# Mutating a minibinder against a bacterial thioredoxin-type protein

The target is a bacterial thiol-disulfide isomerase or thioredoxin.

Target sequence: MKSLLSLLFIITLSSSTFGQDVLPKMQIETLDGDNISLSSISEDDQLVIVSLWATWCVPCKNELDAINDVYDDWVDETKVKLYAISVDDSRTVKRVRPLVSGKGWEFEVLLDTNSDLKRQLNAPTIPVTLLVRNNKILYRHSGYTPGSEDELYEKIIELSK

Starting minibinder: MPFSYYEYYFYYLMYRNKELFREFKEIVRYLRKKYPNSEEYRFFYYMLERYREFKVWYKRNVA

Predicted complex (target, then binder):
């Protein structure tokens, strides 16, 4: 009797801790005000970097600056694309376009103004960096310290073979 | 113009020469790993930040 209860508890606990394996089915806003299907960014075997950031997040901006320094090389080597998805809300979303323009970031920028994506990814803190292909999350990392982009690069190379 | 003559010359060379910029990034990476608290690291990181500003300025005003 006790061993059956313990086994059922272990099974249900394991099921409840199962992580997010795919990007959620949702629309996402472009910087130009259009809505696209989130799954469309990684179609046709396209490897993408998804980076959750905000204009007020210093480590997020440090990571994206560091990636932008090498982004043309990464694109040339692997055809990877980066989508930087802002979680700025209605109070701060107007800061996104001028910041991106002033930084000269070359990758794509999307908007999660209502935090729907952030919430569905179970991302309580930013930055969060994902590698995604065919809507499947293949790699996930939280936080940034200077040089962390080297580990991301190695993972991109690994996944591109 | 917001860049000194030597800044403009050096950053322009990096802008035109990917290999030179790659070598510069390797120096920054080396200093970060080996000498993270050095004046040399601080100065090279400052130059990297200035180069990011140069690229934006150059594309807008010259190219």
């Amino acid at each position: 009797m006790k061993s059956l209860l313990s086994l059922l508890f272990i099974i249900t606990l394991s099921s409840s801790t199962f992580g997010q394996d795919v990007l959620p089915k949702m629309q996402i806003e472009t910087l130009d005000g259009d809505n696209i299907s989130l799954s469309s960014i990684s179609e046709d075997d396209q490897l993408v970097i998804v980076s959750l950031w905000a204009t007020w997040c210093v480590p997020c901006k440090n990571e994206l600056d560091a990636i932008n320094d090498v982004y043309d090389d990464w694109v040339d080597e692997t055809k990877v694309k980066l989508y930087a998805i802002s979680v700025d809300d209605s109070r701060t979303v107007k800061r996104v376009r001028p910041l991106v323009s002033g930084k000269g970031w070359e990758f794509e920028v999307l908007l999660d103004t209502n935090s729907d994506l952030k919430r569905q990814l179970n991302a309580p803190t930013i930055p969060v960096t994902l590698l995604v292909r065919n809507n499947k999350i293949l790699y996930r990392h939280s936080g940034y310290t200077p040089g962390s982009e080297d580990e991301l690069y190695e993972k991109i190379i690994e996944l591109s073979k | 113009m917001p860049f000194s003559y030597y800044e403009y010359y050096f950053y322009y060379l990096m802008y035109r020469n990917k290999e030179l910029f790659r070598e510069f990034k390797e120096i920054v990476r080396y200093l970060r790993k080996k000498y993270p608290n050095s004046e040399e690291y601080r100065f090279f990181y400052y130059m990297l930040e200035r180069y990011r500003e140069f690229k934006v300025w150059y594309k807008r005003n010259v190219a």

All structures and binding outcomes here are computed predictions rather than measurements.

## Tyr45Phe

Is Tyr45Phe a gain, a loss or a wash for predicted binding? A gain. Binder position 45, on helix 3, makes no steady target contact with or without the ring's hydroxyl, so the contacts do not explain the improvement. This variant becomes the working design, the best so far and the basis for further mutation.

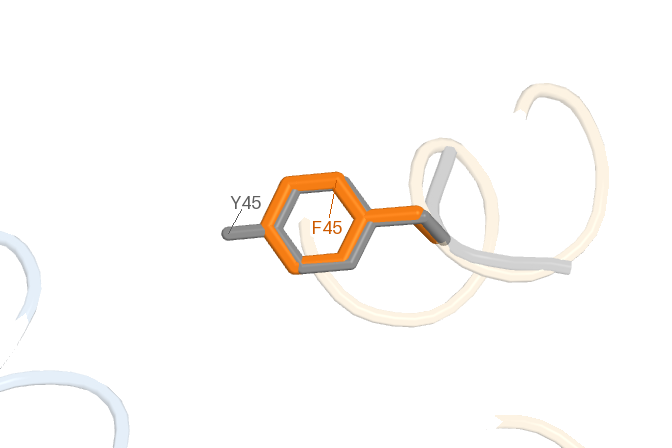
Tyr45Phe, with the old side chain gray and the new one orange; target residues, blue in close-ups, are too distant to appear here. These views use one predicted model apiece and draw its polar contacts as dashes; the description keeps to bonds found in a majority of the models.

## Phe21Arg + Arg32Ile

Does Phe21Arg + Arg32Ile reduce predicted affinity? Yes, sharply, and the binder can no longer be placed reliably. In the working design, helix 2 rests Phe21 against target Asp69 and Arg32 against target Pro146. One mutation trades a ring for a charge and the other trades a charge for a branched hydrocarbon. Either could be responsible, and neither is kept.

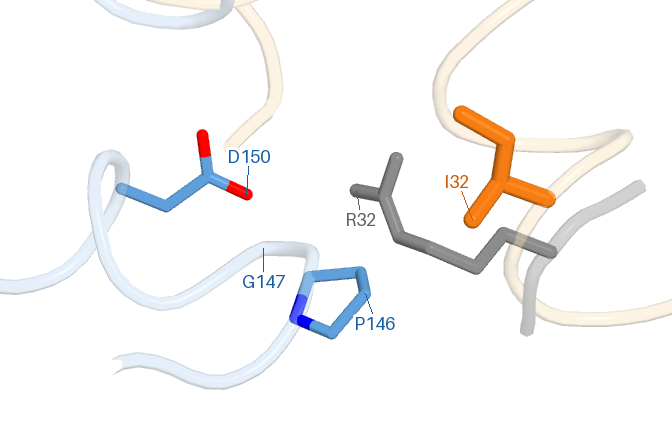
Arg32Ile overlaid on the earlier pose, beside target Pro146, Gly147 and Asp150.

## Val56Glu

Is Val56Glu bad news for modelled binding? Yes, binding suffers greatly, and no dependable complex emerges. Binder Val56, on helix 3, only grazes the target from Ser101 to Gly104. A longer, charged side chain may be hard to accommodate so near that backbone. Valine stays.

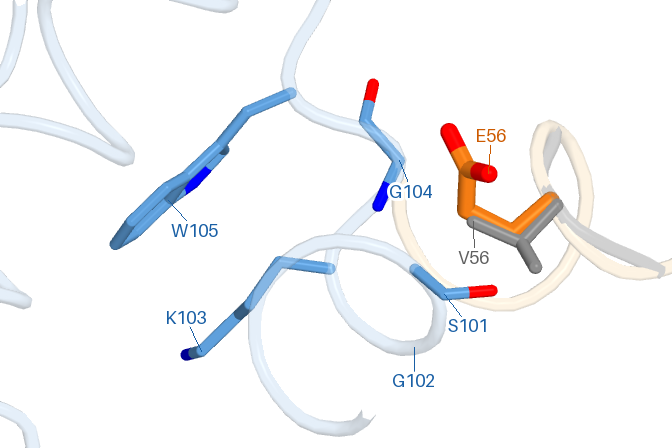
Val56Glu overlaid on the earlier pose, beside target Ser101 through Trp105.

## Glu26Ser

Is the Glu26Ser variant predicted to bind more strongly or more weakly than the working design? Neither; they are about on par. This helix 2 position has no lasting target contact as glutamate or serine, which fits the result. The mutation is not adopted in this trial.

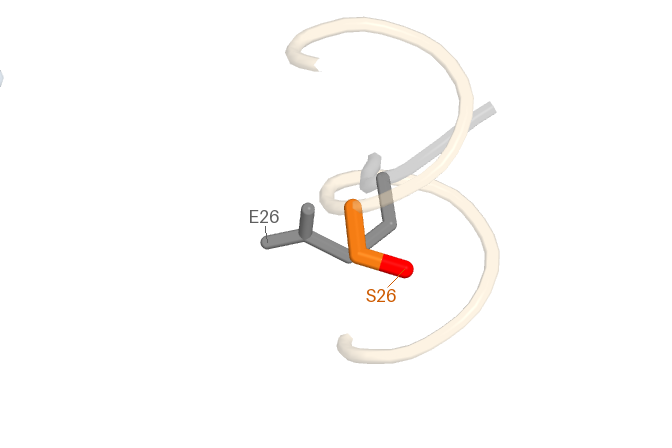
Glu26Ser, with no target residue near enough to draw.

## Lys18Met + Leu48Phe

Which word fits the predicted binding of Lys18Met + Leu48Phe, stronger or weaker? Weaker by far, with no convincing bound arrangement. Binder Lys18, on helix 2, forms salt bridges with target Asp72 and Asp76, which neutral methionine cannot do. Binder Leu48, on helix 3, brushes target Asp69, where a ring might cause crowding. The effects cannot be separated, and both mutations are dropped.

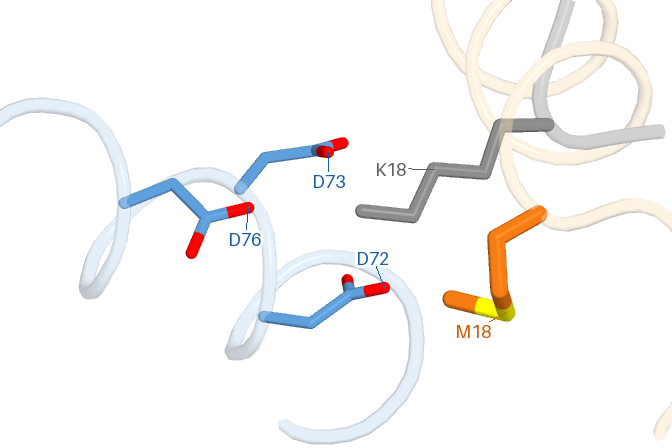
Lys18Met near target Asp72, Asp73 and Asp76.

## Leu48Asn + Val56Thr

A quick check on Leu48Asn + Val56Thr: predicted gain, loss or wash? A large loss, leaving the binder's placement uncertain. Binder Leu48 lightly touches target Asp69, and Val56 skims target Ser101 to Gly104. Both replacements add polar groups, which may shed water without finding hydrogen-bond partners. The working design is unchanged.

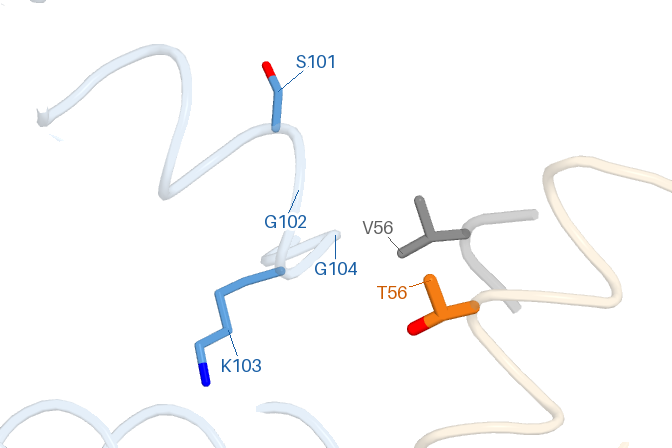
Val56Thr beside target Ser101 through Gly104.

## Phe21Arg + Leu48His

Does Phe21Arg + Leu48His lower the computed affinity? Yes, greatly, and no reliable binding mode remains. Binder Phe21 lies against target Asp69, which Leu48 just reaches. Arginine and histidine look like natural partners for an aspartate, but the original nonpolar shapes may matter more here. The pair is discarded.

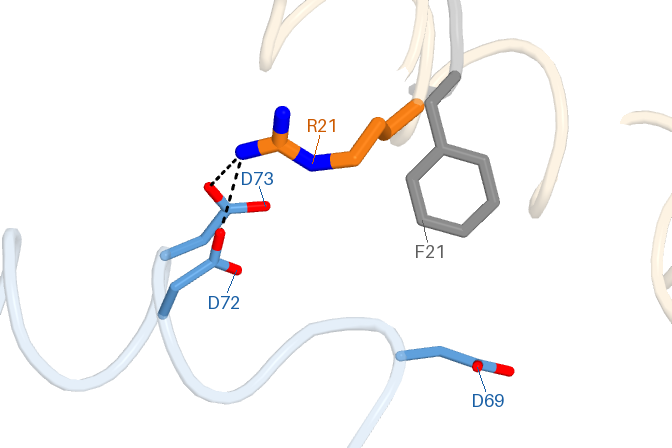
Phe21Arg near target Asp69, Asp72 and Asp73.

## Arg29Lys + Arg52Leu

Is Arg29Lys + Arg52Leu bad news for predicted binding? Yes, very: the binder no longer docks convincingly. On helix 2, Arg29 pairs with target Asp150, and lysine preserves its charge. On helix 3, Arg52 lies against target Asp65 and forms salt bridges with both Asp65 and Asp69. Losing that charge is a plausible cause, although the trial does not isolate it. Both arginines stay.

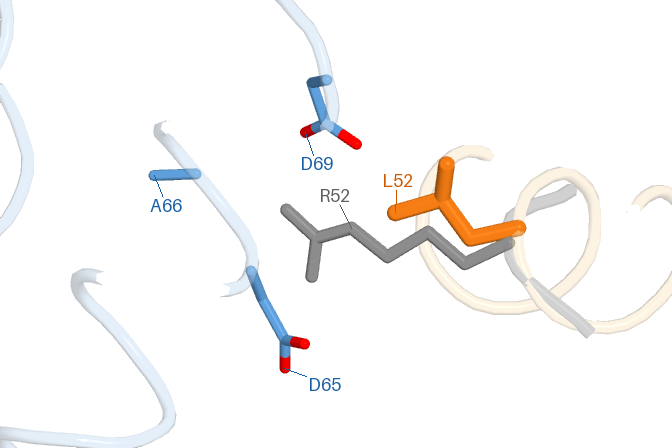
Arg52Leu overlaid on the earlier pose, beside target Asp65, Ala66 and Asp69.

## Val56Arg

Is the Val56Arg variant a stronger or weaker predicted binder than the working design? Much weaker, with no trustworthy placement. Both charges have now failed where binder Val56 meets target Ser101 to Gly104, suggesting a problem of size or polarity rather than the sign of the charge. Valine is retained.

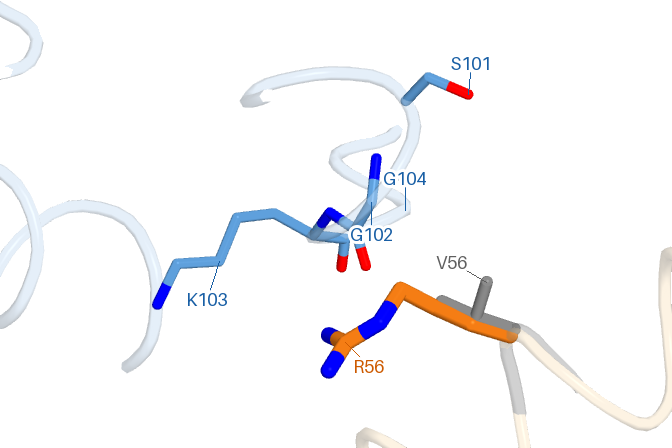
Val56Arg overlaid on the earlier pose, beside target Ser101 through Gly104.

## Val56Gln

Which word describes the modelled binding of Val56Gln, stronger or weaker? Weaker, by a wide margin, and again the complex is uncertain. Glutamine is neutral, so charge alone cannot account for the losses here. Although its contact with target Ser101 to Gly104 is light, compact, nonpolar valine may fit that surface or support the binder's own fold. It stays.

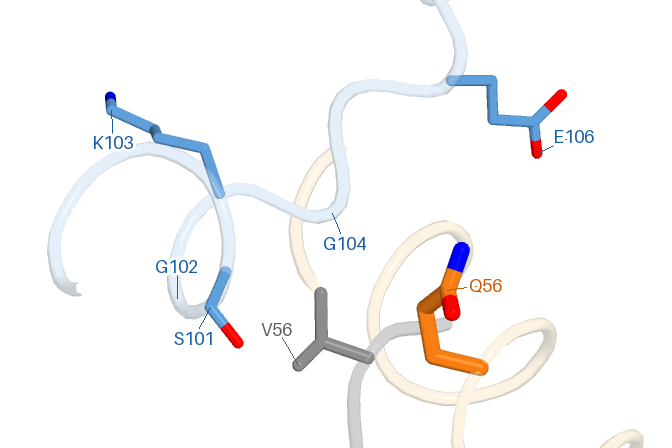
Val56Gln beside target Ser101 through Gly104 and Glu106.

## Lys25Tyr + Lys34His

Is Lys25Tyr + Lys34His a predicted gain, loss or wash? A large gain. On helix 2, Lys25 hydrogen-bonds to the backbone of target Asp69, leans on Val70 and forms a salt bridge with Asp73. Tyrosine gives up the polar links and lies against Asp69 and Val70. Elsewhere, binder Arg32 gains a salt bridge to target Glu149, while binder Lys18 loses its bridge to Asp76.

A broad ring may cover this patch better than a flexible lysine. Position 34, also on helix 2, has no steady target contact before or after, but its contribution cannot be excluded. Both mutations enter the working design.

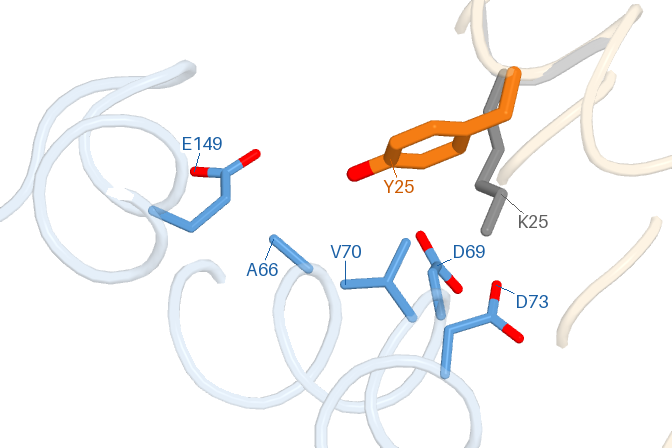
Lys25Tyr among target Ala66, Asp69, Val70, Asp73 and Glu149.

## Tyr25Gly + Arg32Lys

Does Tyr25Gly + Arg32Lys reduce expected affinity? Yes, severely, leaving no credible docking. Glycine removes the ring covering target Asp69 and Val70, and it tends to destabilize helices. Binder Arg32 lies along target Pro146 and Gly147 while pairing with Glu149 and Asp150, a span that lysine's smaller charged tip may not manage. Either change could hurt, and neither is kept.

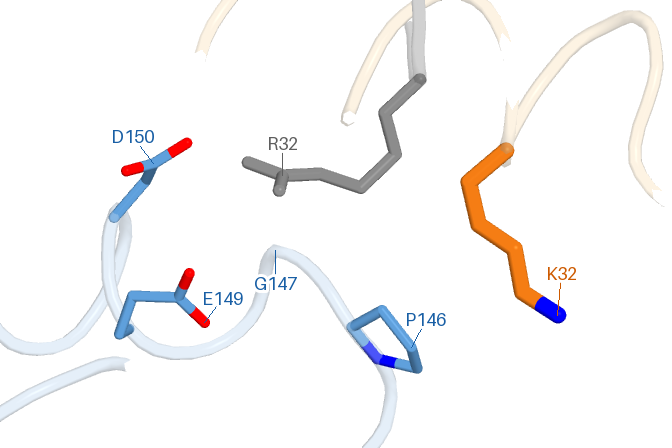
Arg32Lys beside target Pro146, Gly147, Glu149 and Asp150.

## Arg16Lys + Glu26Ser

Is Arg16Lys + Glu26Ser bad news for binding? No, good news: predicted binding rises. Neither position 16 on helix 1 nor position 26 on helix 2 holds a target contact before or after, so the contacts offer no explanation. Glu26Ser alone is about neutral in an earlier design, which hints at Arg16Lys or the combination. Both are carried forward.

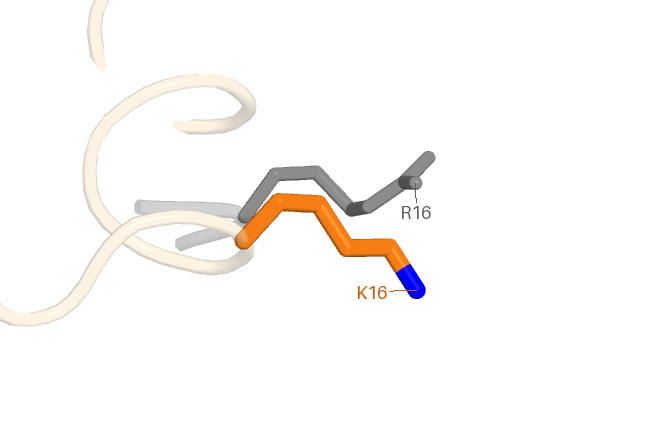
Arg16Lys, with no target residue close enough to show.

## Lys18Gln + Tyr41Trp

Is Lys18Gln + Tyr41Trp predicted to give a stronger or weaker binder than the working design? Weaker. Binder Lys18 forms a salt bridge with target Asp72, whereas glutamine merely grazes Asp73. On helix 3, the faint contact of Tyr41 with target Pro146 disappears with tryptophan. Either loss may contribute, and the pair is set aside.

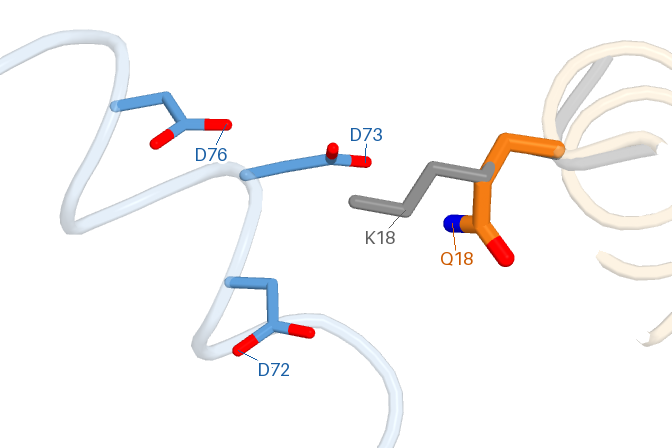
Lys18Gln near target Asp72, Asp73 and Asp76.

## Leu20Phe + Arg42Asp

Which word suits the computed binding of Leu20Phe + Arg42Asp, stronger or weaker? Neither; it is about equal. Position 20 on helix 2 and position 42 on helix 3 make no lasting target contact in either design, which may be why even a charge reversal is tolerated. The working design stays as it is.

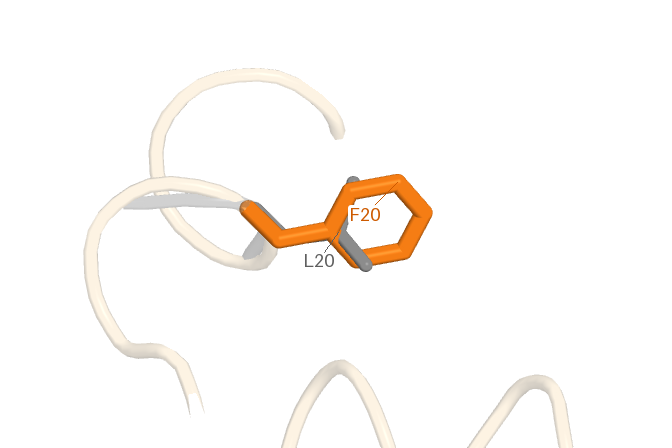
Leu20Phe, with no target residue within drawing range.

## Phe21Glu

A quick check on Phe21Glu: predicted gain, loss or wash? A large loss. Binder Phe21 presses against target Asp69, but glutamate finds no steady partner, and binder Tyr25 also loses contact with target Val70. Removing the ring and placing a negative charge beside an aspartate probably both hurt. Phenylalanine stays.

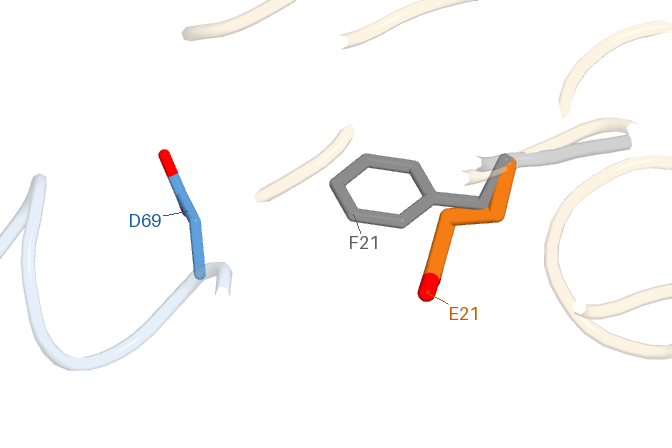
Phe21Glu beside target Asp69.

## Phe21Tyr + Leu48Met

Does Phe21Tyr + Leu48Met reduce predicted affinity? Yes, steeply, and the binder cannot be positioned with confidence. Both changes look mild: a hydroxyl on the ring that meets target Asp69, and a flexible replacement for the leucine that brushes it. The fit around Asp69 may be exacting, though neither mutation can be blamed individually. Neither is kept.

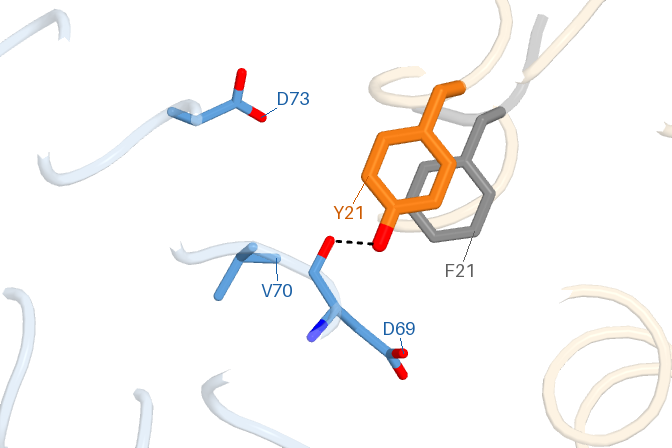
Phe21Tyr near target Asp69, Val70 and Asp73.

## What this target wants from a binder

The best design carries Arg16Lys + Lys25Tyr + Glu26Ser + Lys34His + Tyr45Phe. It is predicted to bind far better than the start, with a confidently modelled interface.

Final sequence: MPFSYYEYYFYYLMYKNKELFREFYSIVRYLRKHYPNSEEYRFFFYMLERYREFKVWYKRNVA

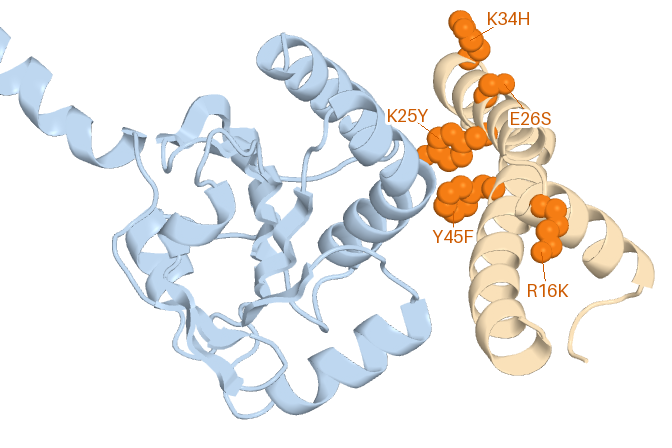
The final complex, with the target pale blue, the binder pale orange and side chains that differ from the start as orange spheres.

The predictions favor aromatic rings surrounded by positive charges against this acidic surface. On binder helix 2, Phe21 covers target Asp69, and Tyr25 covers Asp69 and Val70. Around them, binder Lys18 pairs with target Asp72, Arg22 with Asp73, and Arg32 with Glu149 and Asp150. On helix 3, Arg52 pairs with target Asp65 and Asp69, Lys59 pairs with Glu106, and Arg60 hydrogen-bonds to Ser101.

They also favor keeping nonpolar Val56 and probably Leu48, although the latter is only ever mutated alongside another residue. They disfavor long polar or charged side chains at binder position 56, an acid at 21, and paired mutations that remove the charge at 18, 32 or 52. Changes away from the interface can improve predicted binding too, for reasons the contacts do not reveal.